# Editing an antibody Fv against a HeH/LEM domain protein

The site on this HeH/LEM domain-containing protein from Bacillaceae mixes acidic and basic side chains with a few hydrophobic ones, spread over strands, loops and helices. A binder has to cover the nonpolar surface while giving a partner to each charge that it shields from water. All structures and binding outcomes here come from a structure prediction model, and none is measured in an experiment.

Target: MSNTLKVEEIKEKLTAAGISFDEKMKKEDLLRLLEDSTQNENDATSSEETAPVVEPKKKYVVVHDFKDLKDGTVYIKGDIYPRKADAVVDEERVKELSSTKNKIGRVLIQEQE

Starting Fv: VH: QVQLQQSGAELARPGASVKLSCKASGYTFTDSSINWVKQRTGQGLEWIGEIIPVNGRTYYNEKFKGKATLTADKSSSTAYMQLSSLTSEDSAVYFCTRSGDLLTSNSDDEDYWGQGTLVTVSA VL: QAVVTQESALTTSPGETVTLTCRSSTGDVRSFLGANWVQEKPDHLFTGLIGGTSNRDPGVPARFSGSLIGDKAALTITGAQTEDEAIYFCALERPTSWVFGGGTKLTVL

Co-folded model of the target and the binder:
Amino acid sequence: MSNTLKVEEIKEKLTAAGISFDEKMKKEDLLRLLEDSTQNENDATSSEETAPVVEPKKKYVVVHDFKDLKDGTVYIKGDIYPRKADAVVDEERVKELSSTKNKIGRVLIQEQE
Amino acid sequence: QVQLQQSGAELARPGASVKLSCKASGYTFTDSSINWVKQRTGQGLEWIGEIIPVNGRTYYNEKFKGKATLTADKSSSTAYMQLSSLTSEDSAVYFCTRSGDLLTSNSDDEDYWGQGTLVTVSA
Amino acid sequence: QAVVTQESALTTSPGETVTLTCRSSTGDVRSFLGANWVQEKPDHLFTGLIGGTSNRDPGVPARFSGSLIGDKAALTITGAQTEDEAIYFCALERPTSWVFGGGTKLTVL
């Protein structure tokens, strides 16, 4: 299923679902956002979930230890962010973690090739 | 505004248990962790442990494992600490504090402290 | 296992600049996630001052600043005032724990 959808089609579906995404996001990440939204949106959805699960590629490596206070996950240098392979990537959180303009003042993750 | 309102003073006998509460308001309870800190009279501060309200995950100072049990109730925005098998060494003031996310640029997530709960254990 | 050490007491005068330090037995404080500073006034009144080593909490007077000095964390009060007489604790954060210093009693005469 993932090879039959074009990036623009995925973005249209995300927009129709009201889901924010970065125009520069890779196809795999966009598909993962879409798939996560169909499973977890509103929790009220009894869901006709026949869509295939699209797992994102590993995107980020941890370059400095930190703890994500949103869920208590501890990341050690060398770990993959996010910890769960199918987790939705929050673009603003990634920008914070990838910059020196955070409270720690250090780059904490960087994109994995 | 952020507030952490702690329960009232406790007077207990050795061997008993007490359950302290810390009610949060002025922010989204599940967006931050709650830490518990012990202060004995004339002593410094000891970190007891941390609870992550969104999922109930806890971390404990090894010294307090088996002594303290941390829980949270999302529906009432309240964190709890139960102290078990009380001894005179447990007589102290206990604080809850909200820890802001160190990785956010949003300064509204800075630390806040409750007013403290005095626990007195006497025979 | 880290032991966090602060000066036990310091004395200053109104208008003077005073610096409190915070040191770890395990070495350079930069190995921690950050240093936090909290003020204790009488009747167990705790007020957060500094988080993440240098980030002043909202509402904290500008005379308080946090920094690194060598391998230590530091709290500097520029132009101390009589109401700054208090006990100051630092806490060094690790991913799954906090380590408090013993506190510095600041006297302002």
């Amino acid at each position: 299923m993932s090879n039959t959808l074009k990036v623009e089609e995925i973005k249209e579906k995300l927009t129709a679902a009201g889901i924010s995404f970065d125009e520069k996001m890779k196809k795999e990440d966009l598909l993962r956002l879409l798939e996560d939204s169909t499973q977890n949106e509103n929790d009220a959805t009894s869901s006709e979930e026949t869509a295939p699960v699209v797992e994102p590629k590993k995107k980020y490596v941890v370059v400095h230890d930190f703890k994500d206070l949103k869920d208590g996950t501890v990341y050690i240098k060398g770990d993959i962010y996010p910890r769960k392979a199918d987790a939705v990537v929050d673009e603003e959180r990634v920008k914070e973690l990838s910059s020196t303009k955070n409270k720690i003042g250090r780059v904490l993750i960087q994109e994995q090739e | 505004q952020v507030q952490l309102q702690q329960s009232g003073a406790e007077l207990a006998r050795p061997g008993a248990s007490v359950k302290l509460s810390c009610k949060a308001s002025g922010y989204t309870f599940t967006d931050s962790s709650i830490n518990w800190v012990k202060q004995r009279t004339g002593q410094g501060l000891e970190w007891i442990g941390e609870i992550i309200p969104v999922n109930g995950r806890t971390y404990y100072n090894e010294k307090f494992k088996g002594k303290a049990t941390l829980t949270a109730d999302k529906s009432s925005s309240t964190a709890y600490m139960q102290l078990s098998s009380l001894t005179s060494e447990d007589s102290a003031v206990y604080f809850c504090t909200r820890s802001g996310d160190l990785l956010t640029s949003n300064s509204d997530d800075e630390d806040y402290w409750g007013q403290g709960t005095l626990v007195t254990v006497s025979a | 296992q880290a032991v966090v050490t602060q000066e036990s007491a310091l004395t200053t005068s109104p208008g003077e600049t005073v610096t409190l330090t915070c040191r770890s037995s395990t070495g350079d404080v930069r190995s921690f996630l950050g240093a936090n500073w909290v003020q204790e006034k009488p009747d167990h009144l705790f007020t957060g001052l500094i988080g993440g080593t240098s980030n002043r909490d909202p509402g904290v007077p500008a005379r308080f600043s946090g920094s690194l000095i060598g391998d230590k964390a530091a709290l500097t009060i520029t132009g101390a005032q009589t109401e700054d007489e208090a006990i100051y604790f630092c806490a060094l954060e690790r991913p799954t724990s906090w380590v408090f210093g013993g506190g510095t009693k600041l006297t302002v005469l």

Residues are numbered sequentially along each chain, without a standard antibody scheme. Binder residues are labelled heavy or light.

## Trial 1: heavy E50Q

Heavy E50Q replaces a CDR-H2 carboxylate with a neutral amide. The starting design has no reliable placement on the target, so the glutamate's contacts are unknown.

The result is a predicted gain, and this variant becomes the running best. Heavy Q50 hydrogen-bonds to target K67, which may help settle the complex. Glutamate could also pair with lysine, however, so this contact does not explain why the amide does better here.

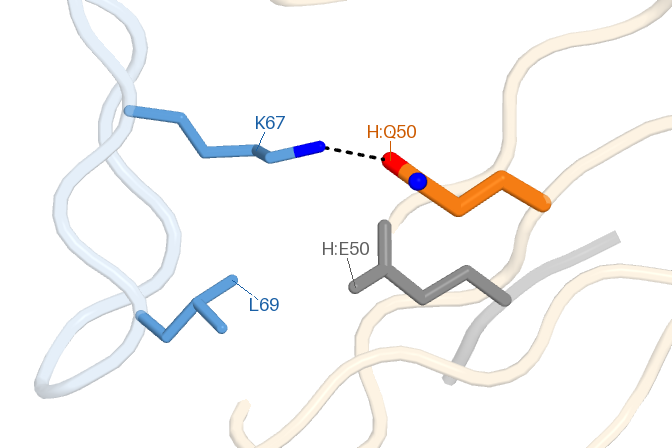
Heavy E50Q beside target K67 and L69, with the old side chain gray, the new one orange and target residues blue. Only one of the repeated predictions is pictured each time, with dashes for its possible hydrogen bonds; the text counts only contacts that most of the models share.

## Trial 2: light N55Y

Light N55, in CDR-L2, rests against target K103. Light N55Y puts an aromatic ring in its place.

The edit is predicted to boost binding and is carried forward. Tyrosine meets the same lysine, while a hydrogen bond from the light R30 backbone to target H64 disappears. The ring probably offers a broader surface for the lysine's methylene chain.

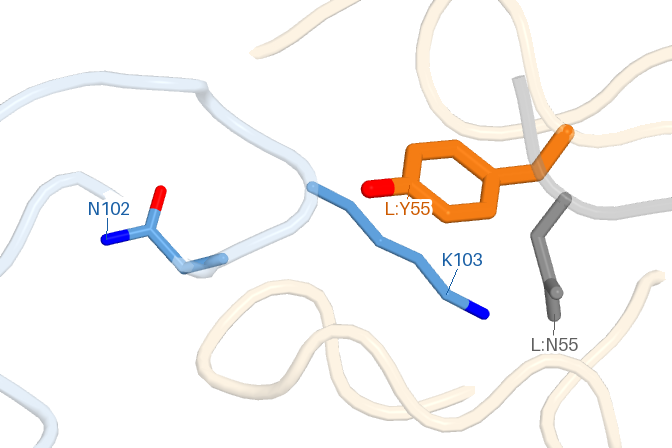
Light N55Y with target N102 and K103.

## Trial 3: heavy E110D

Heavy E110D shortens an acidic CDR-H3 side chain that has no persistent contact with the target.

Predicted binding is essentially unchanged, and the running best keeps glutamate. Aspartate finds no lasting partner either, as seems reasonable for an edit that preserves charge outside the contact surface.

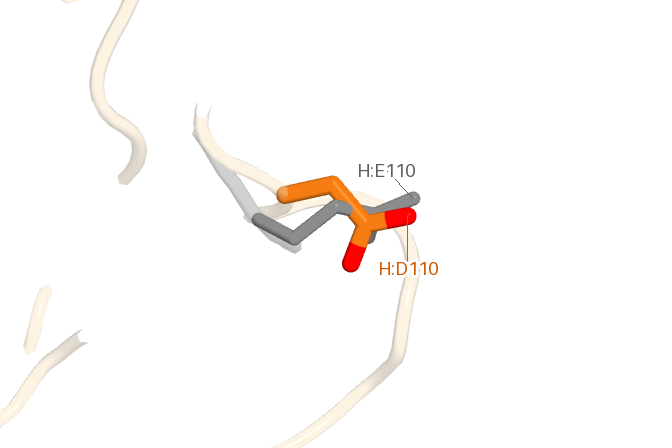
Heavy E110D, with no target residue near enough to draw.

## Trial 4: light E93K

Light E93, in CDR-L3, only grazes target K67. Light E93K reverses its charge.

A large predicted loss follows, and the edit is dropped. The variant can no longer be placed reliably on the target. Repulsion between the new lysine and target K67 is a likely cause, since charges can interact with little direct contact.

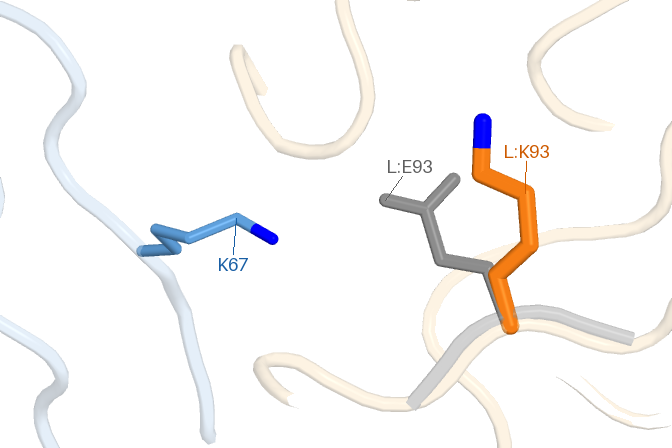
Light E93K near target K67, with the variant laid onto the earlier design's pose.

## Trial 5: heavy L103M

Heavy L103, in CDR-H3, lies against target F66, D68, R93 and L97. Heavy L103M makes it longer and unbranched.

The predicted effect is negative, so leucine stays. Methionine retains target F66, R93 and L97, leaves D68, and reaches target I104 and L108. Elsewhere, heavy V54 parts from target K70. Fitting a longer, flexible chain here may cost more than its new contacts return.

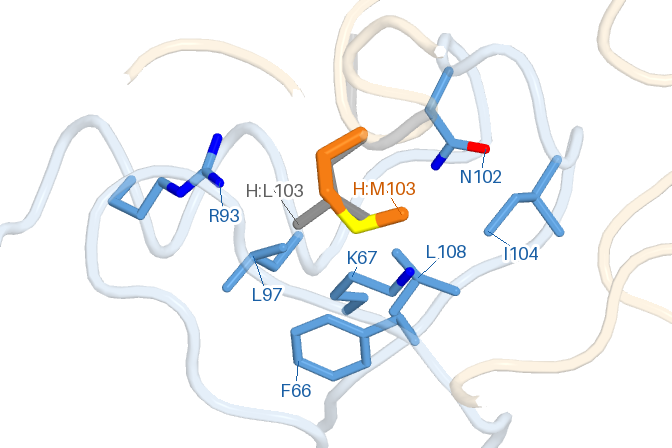
Heavy L103M among target F66, R93, L97, I104 and L108, with the old binder laid onto the new pose.

## Trial 6: light Y55F

Light Y55F removes the hydroxyl from the ring that lies along target K103.

The predicted effect is neutral, and the running best keeps tyrosine. Phenylalanine holds the lysine contact, although light L33 loses touch with target I104. This suggests that the ring is the useful part and the hydroxyl is dispensable.

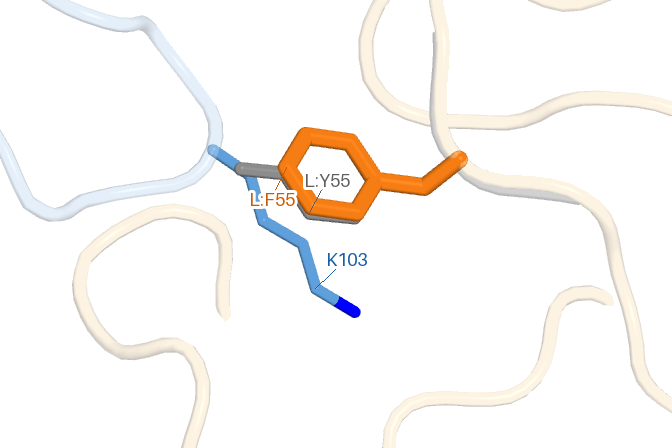
Light Y55F beside target K103, with the old binder laid onto the new pose.

## Trial 7: light P95G

Light P95, in CDR-L3, sits against target D65, and its backbone hydrogen-bonds to target K67. Light P95G exchanges the most constrained residue for the most flexible.

This is predicted to diminish binding sharply and is not kept. Glycine only brushes target K67, and heavy I52 separates from target G72. Proline probably supplies contact surface while holding the backbone in position for its hydrogen bond.

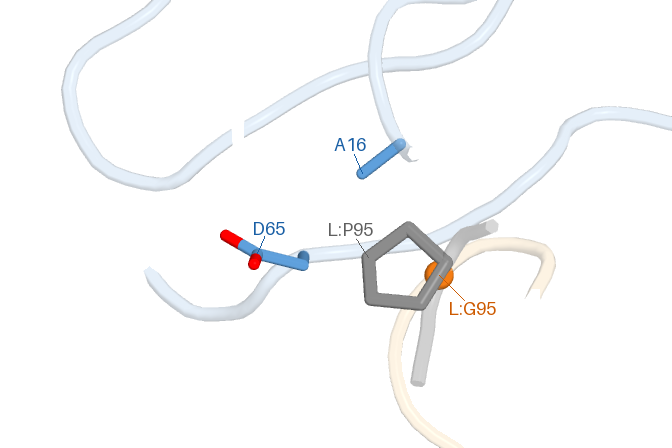
Light P95G with target A16 and D65, with the old binder laid onto the new pose.

## Trial 8: heavy D101E, light L33N and light Y55Q

Heavy D101E lengthens a CDR-H3 acid that touches target L69 and forms a salt bridge with target R93. Light L33N puts an amide where a CDR-L1 leucine meets target D65 and I104. Light Y55Q replaces the ring against target K103.

Together they give a large predicted loss, and none is carried forward. Heavy E101 still touches target L69 but lacks the salt bridge. Light N33 hydrogen-bonds to the target D65 backbone and stays against target I104, while light Q55 both touches and hydrogen-bonds to target K103.

Contacts also appear between heavy D109 and target K103 and between light P95 and target F66. Meanwhile heavy I52 leaves target G72, heavy L103 leaves target D68, and heavy N106 loses its backbone hydrogen bond to target K103. The new polar contacts may not repay the lost ion pair and nonpolar surface, but no single edit can be blamed.

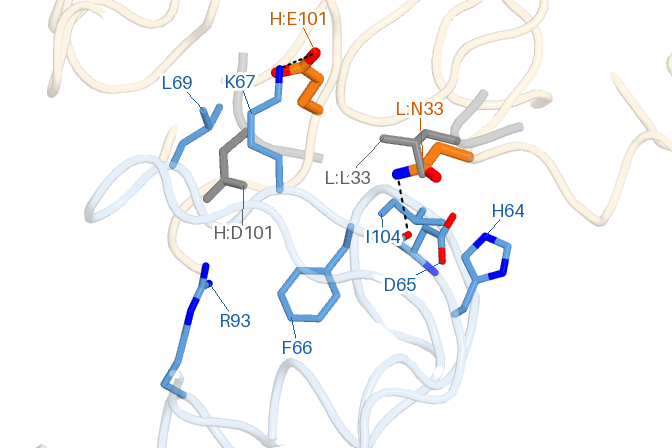
Light L33N and heavy D101E with target residues including D65, L69, R93 and I104.

## Trial 9: heavy D101N

Heavy D101N keeps the shape of the aspartate that touches target L69 and pairs with target R93, but removes its charge.

The predicted effect is strongly negative, and aspartate stays. No dependable bound arrangement emerges. Because the two side chains are so close in size, the negative charge likely matters in this design, perhaps through attraction to target R93.

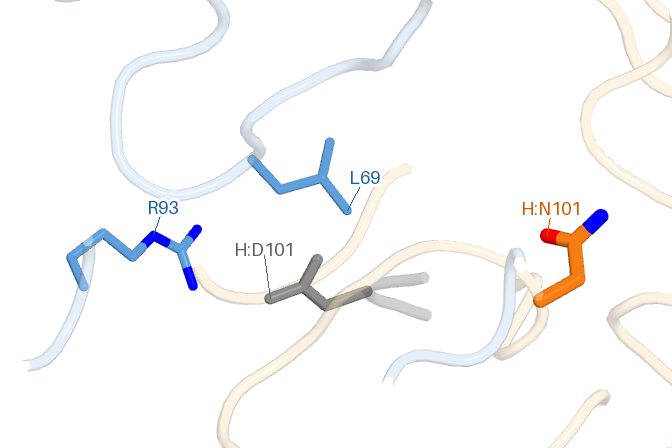
Heavy D101N near target L69 and R93, with the variant laid onto the earlier design's pose.

## Trial 10: heavy I52G

Heavy I52, in CDR-H2, contacts target K67 and G72. Heavy I52G removes its side chain.

The predicted loss is large, leaving the running best as it is. Glycine makes no lasting target contact. Heavy R57 now reaches target G72, and heavy S105 touches target K101 and bonds to its backbone, but the heavy N106 backbone lets go of target K103. These shifts apparently cannot replace the isoleucine's bulk.

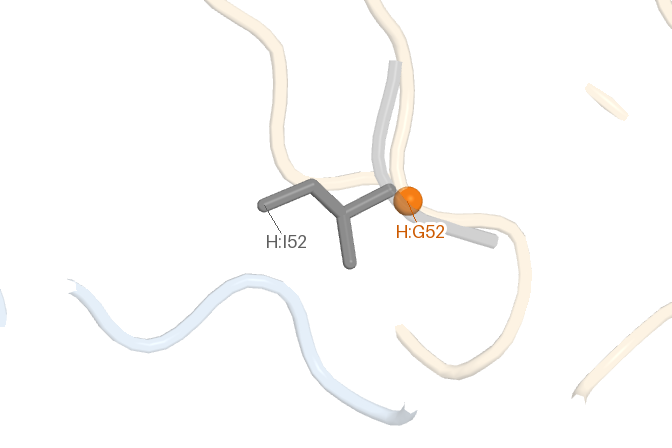
Heavy I52G, with the old binder laid onto the new pose and no target residue near enough to draw.

## Trial 11: heavy L103A

Heavy L103A trims the leucine against target F66, D68, R93 and L97 to a methyl group.

The predicted effect is positive, making this the running best. Alanine still touches target F66, and its backbone hydrogen-bonds to target R93. Heavy L102 gains a main-chain hydrogen bond with target I104, and heavy D101 bonds to the target L69 backbone, though it also nears the like-charged target D68. Heavy I52 and V54 lose their contacts with target G72 and K70, respectively.

A small side chain may let CDR-H3 approach closely enough for backbone bonding, which would also fit the predicted loss with methionine.

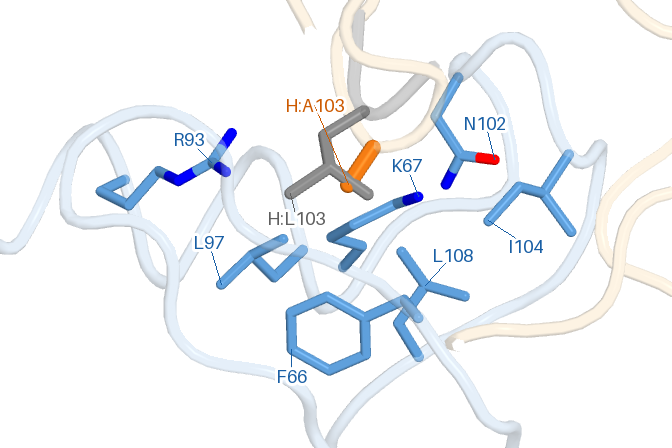
Heavy L103A among target residues including F66, R93, L97 and I104.

## Trial 12: heavy N106D

Heavy N106D adds a negative charge at a CDR-H3 position whose backbone hydrogen-bonds to target K103.

Predicted binding holds about level, and the edit is not adopted. Aspartate has no consistent target contact, and heavy S105 loses a hydrogen bond to target E96. Either these bonds contribute little or something offsets their loss, and the contacts do not say which.

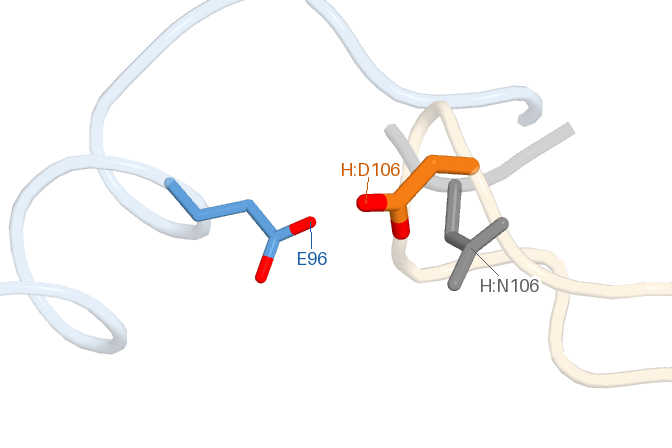
Heavy N106D with target E96, with the old binder laid onto the new pose.

## Trial 13: heavy Q50E, light F32Y and light L33I

Heavy Q50E restores the original glutamate where glutamine hydrogen-bonds to target K67. Light F32Y adds a hydroxyl to a CDR-L1 ring that skims target H64. Light L33I moves the branch point of a side chain touching target D65, F66 and I104.

The combination is predicted to boost binding, and all three edits enter the running best. Heavy E50 forms a salt bridge with target K67. The backbones of light Y32 and I33 both hydrogen-bond to target H64, and isoleucine adds target K67 to the leucine's contacts. Light P95 gains target E12, while heavy I52 leaves target K67, light T96 leaves target V74, and the salt bridge from heavy D101 to target R93 opens.

Charge pairing and a closer CDR-L1 fit may both help, but their shares cannot be separated. Given trial 1, glutamate may suit only these altered surroundings, or the light edits may outweigh its cost.

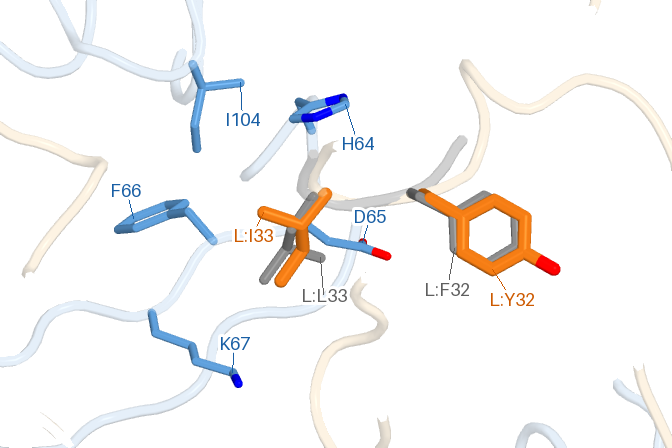
Light L33I and F32Y with target H64, D65, F66, K67 and I104, with the old binder laid onto the new pose.

## Trial 14: heavy I52S

Heavy I52 now leans on target L69. Heavy I52S makes it small and polar.

The outcome is a predicted loss, so isoleucine remains. Serine makes only glancing contact with target G72. Heavy D31 and V54 reach target K70, but heavy N55 loses its contact with target G72 and its hydrogen bond to that backbone. As with glycine, the likely cost is nonpolar bulk that helps seat CDR-H2.

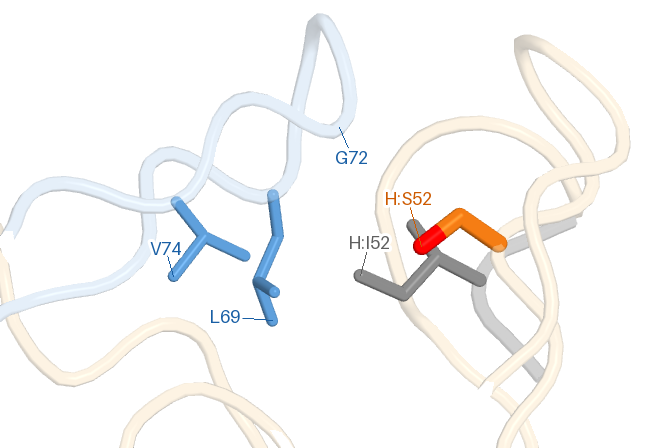
Heavy I52S with target L69, G72 and V74.

## The final design

The overall best is the design from trial 13, a large predicted gain over the start. It carries heavy L103A and light F32Y, L33I and N55Y, with heavy E50 back at its original identity.

Final Fv: VH: QVQLQQSGAELARPGASVKLSCKASGYTFTDSSINWVKQRTGQGLEWIGEIIPVNGRTYYNEKFKGKATLTADKSSSTAYMQLSSLTSEDSAVYFCTRSGDLATSNSDDEDYWGQGTLVTVSA VL: QAVVTQESALTTSPGETVTLTCRSSTGDVRSYIGANWVQEKPDHLFTGLIGGTSYRDPGVPARFSGSLIGDKAALTITGAQTEDEAIYFCALERPTSWVFGGGTKLTVL

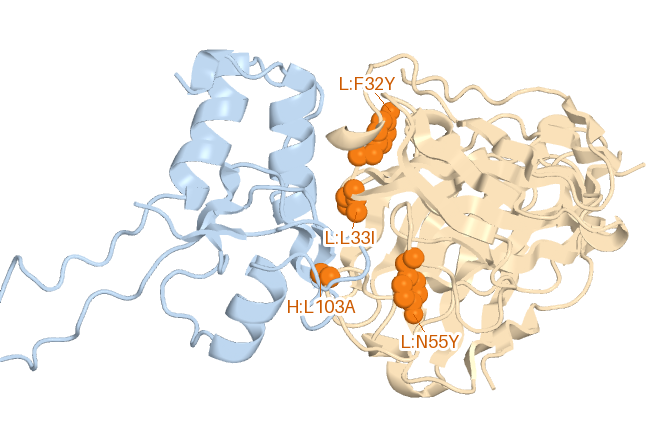
The whole final complex, with the target pale blue, the binder pale orange and side chains that differ from the start as orange spheres.

## What this target wants from a binder

The modelled interface centres on the target stretch from H64 to G72, together with target R93, K103 and I104. Around target K67, the predictions favor hydrogen-bond acceptors or acids. Light E93 and heavy E50 both finish in salt bridges with it, although glutamine wins the only isolated comparison at heavy 50. Aspartate is favored over asparagine at heavy 101, but its bridge to target R93 is absent from the final design and may not be the whole reason.

The preferred size differs by position. The predictions favor a bulky nonpolar residue at heavy 52, but a small one at heavy 103, where CDR-H3 bonds through its backbone. They also favor proline at light 95 and an aromatic ring at light 55 against target K103. Light Y32 and I33 fit beside target H64, though they are supported only as part of a combination.

The predictions argue against a positive charge at light 93, glycine at light 95, glycine or serine at heavy 52, a neutral amide at heavy 101 and methionine at heavy 103.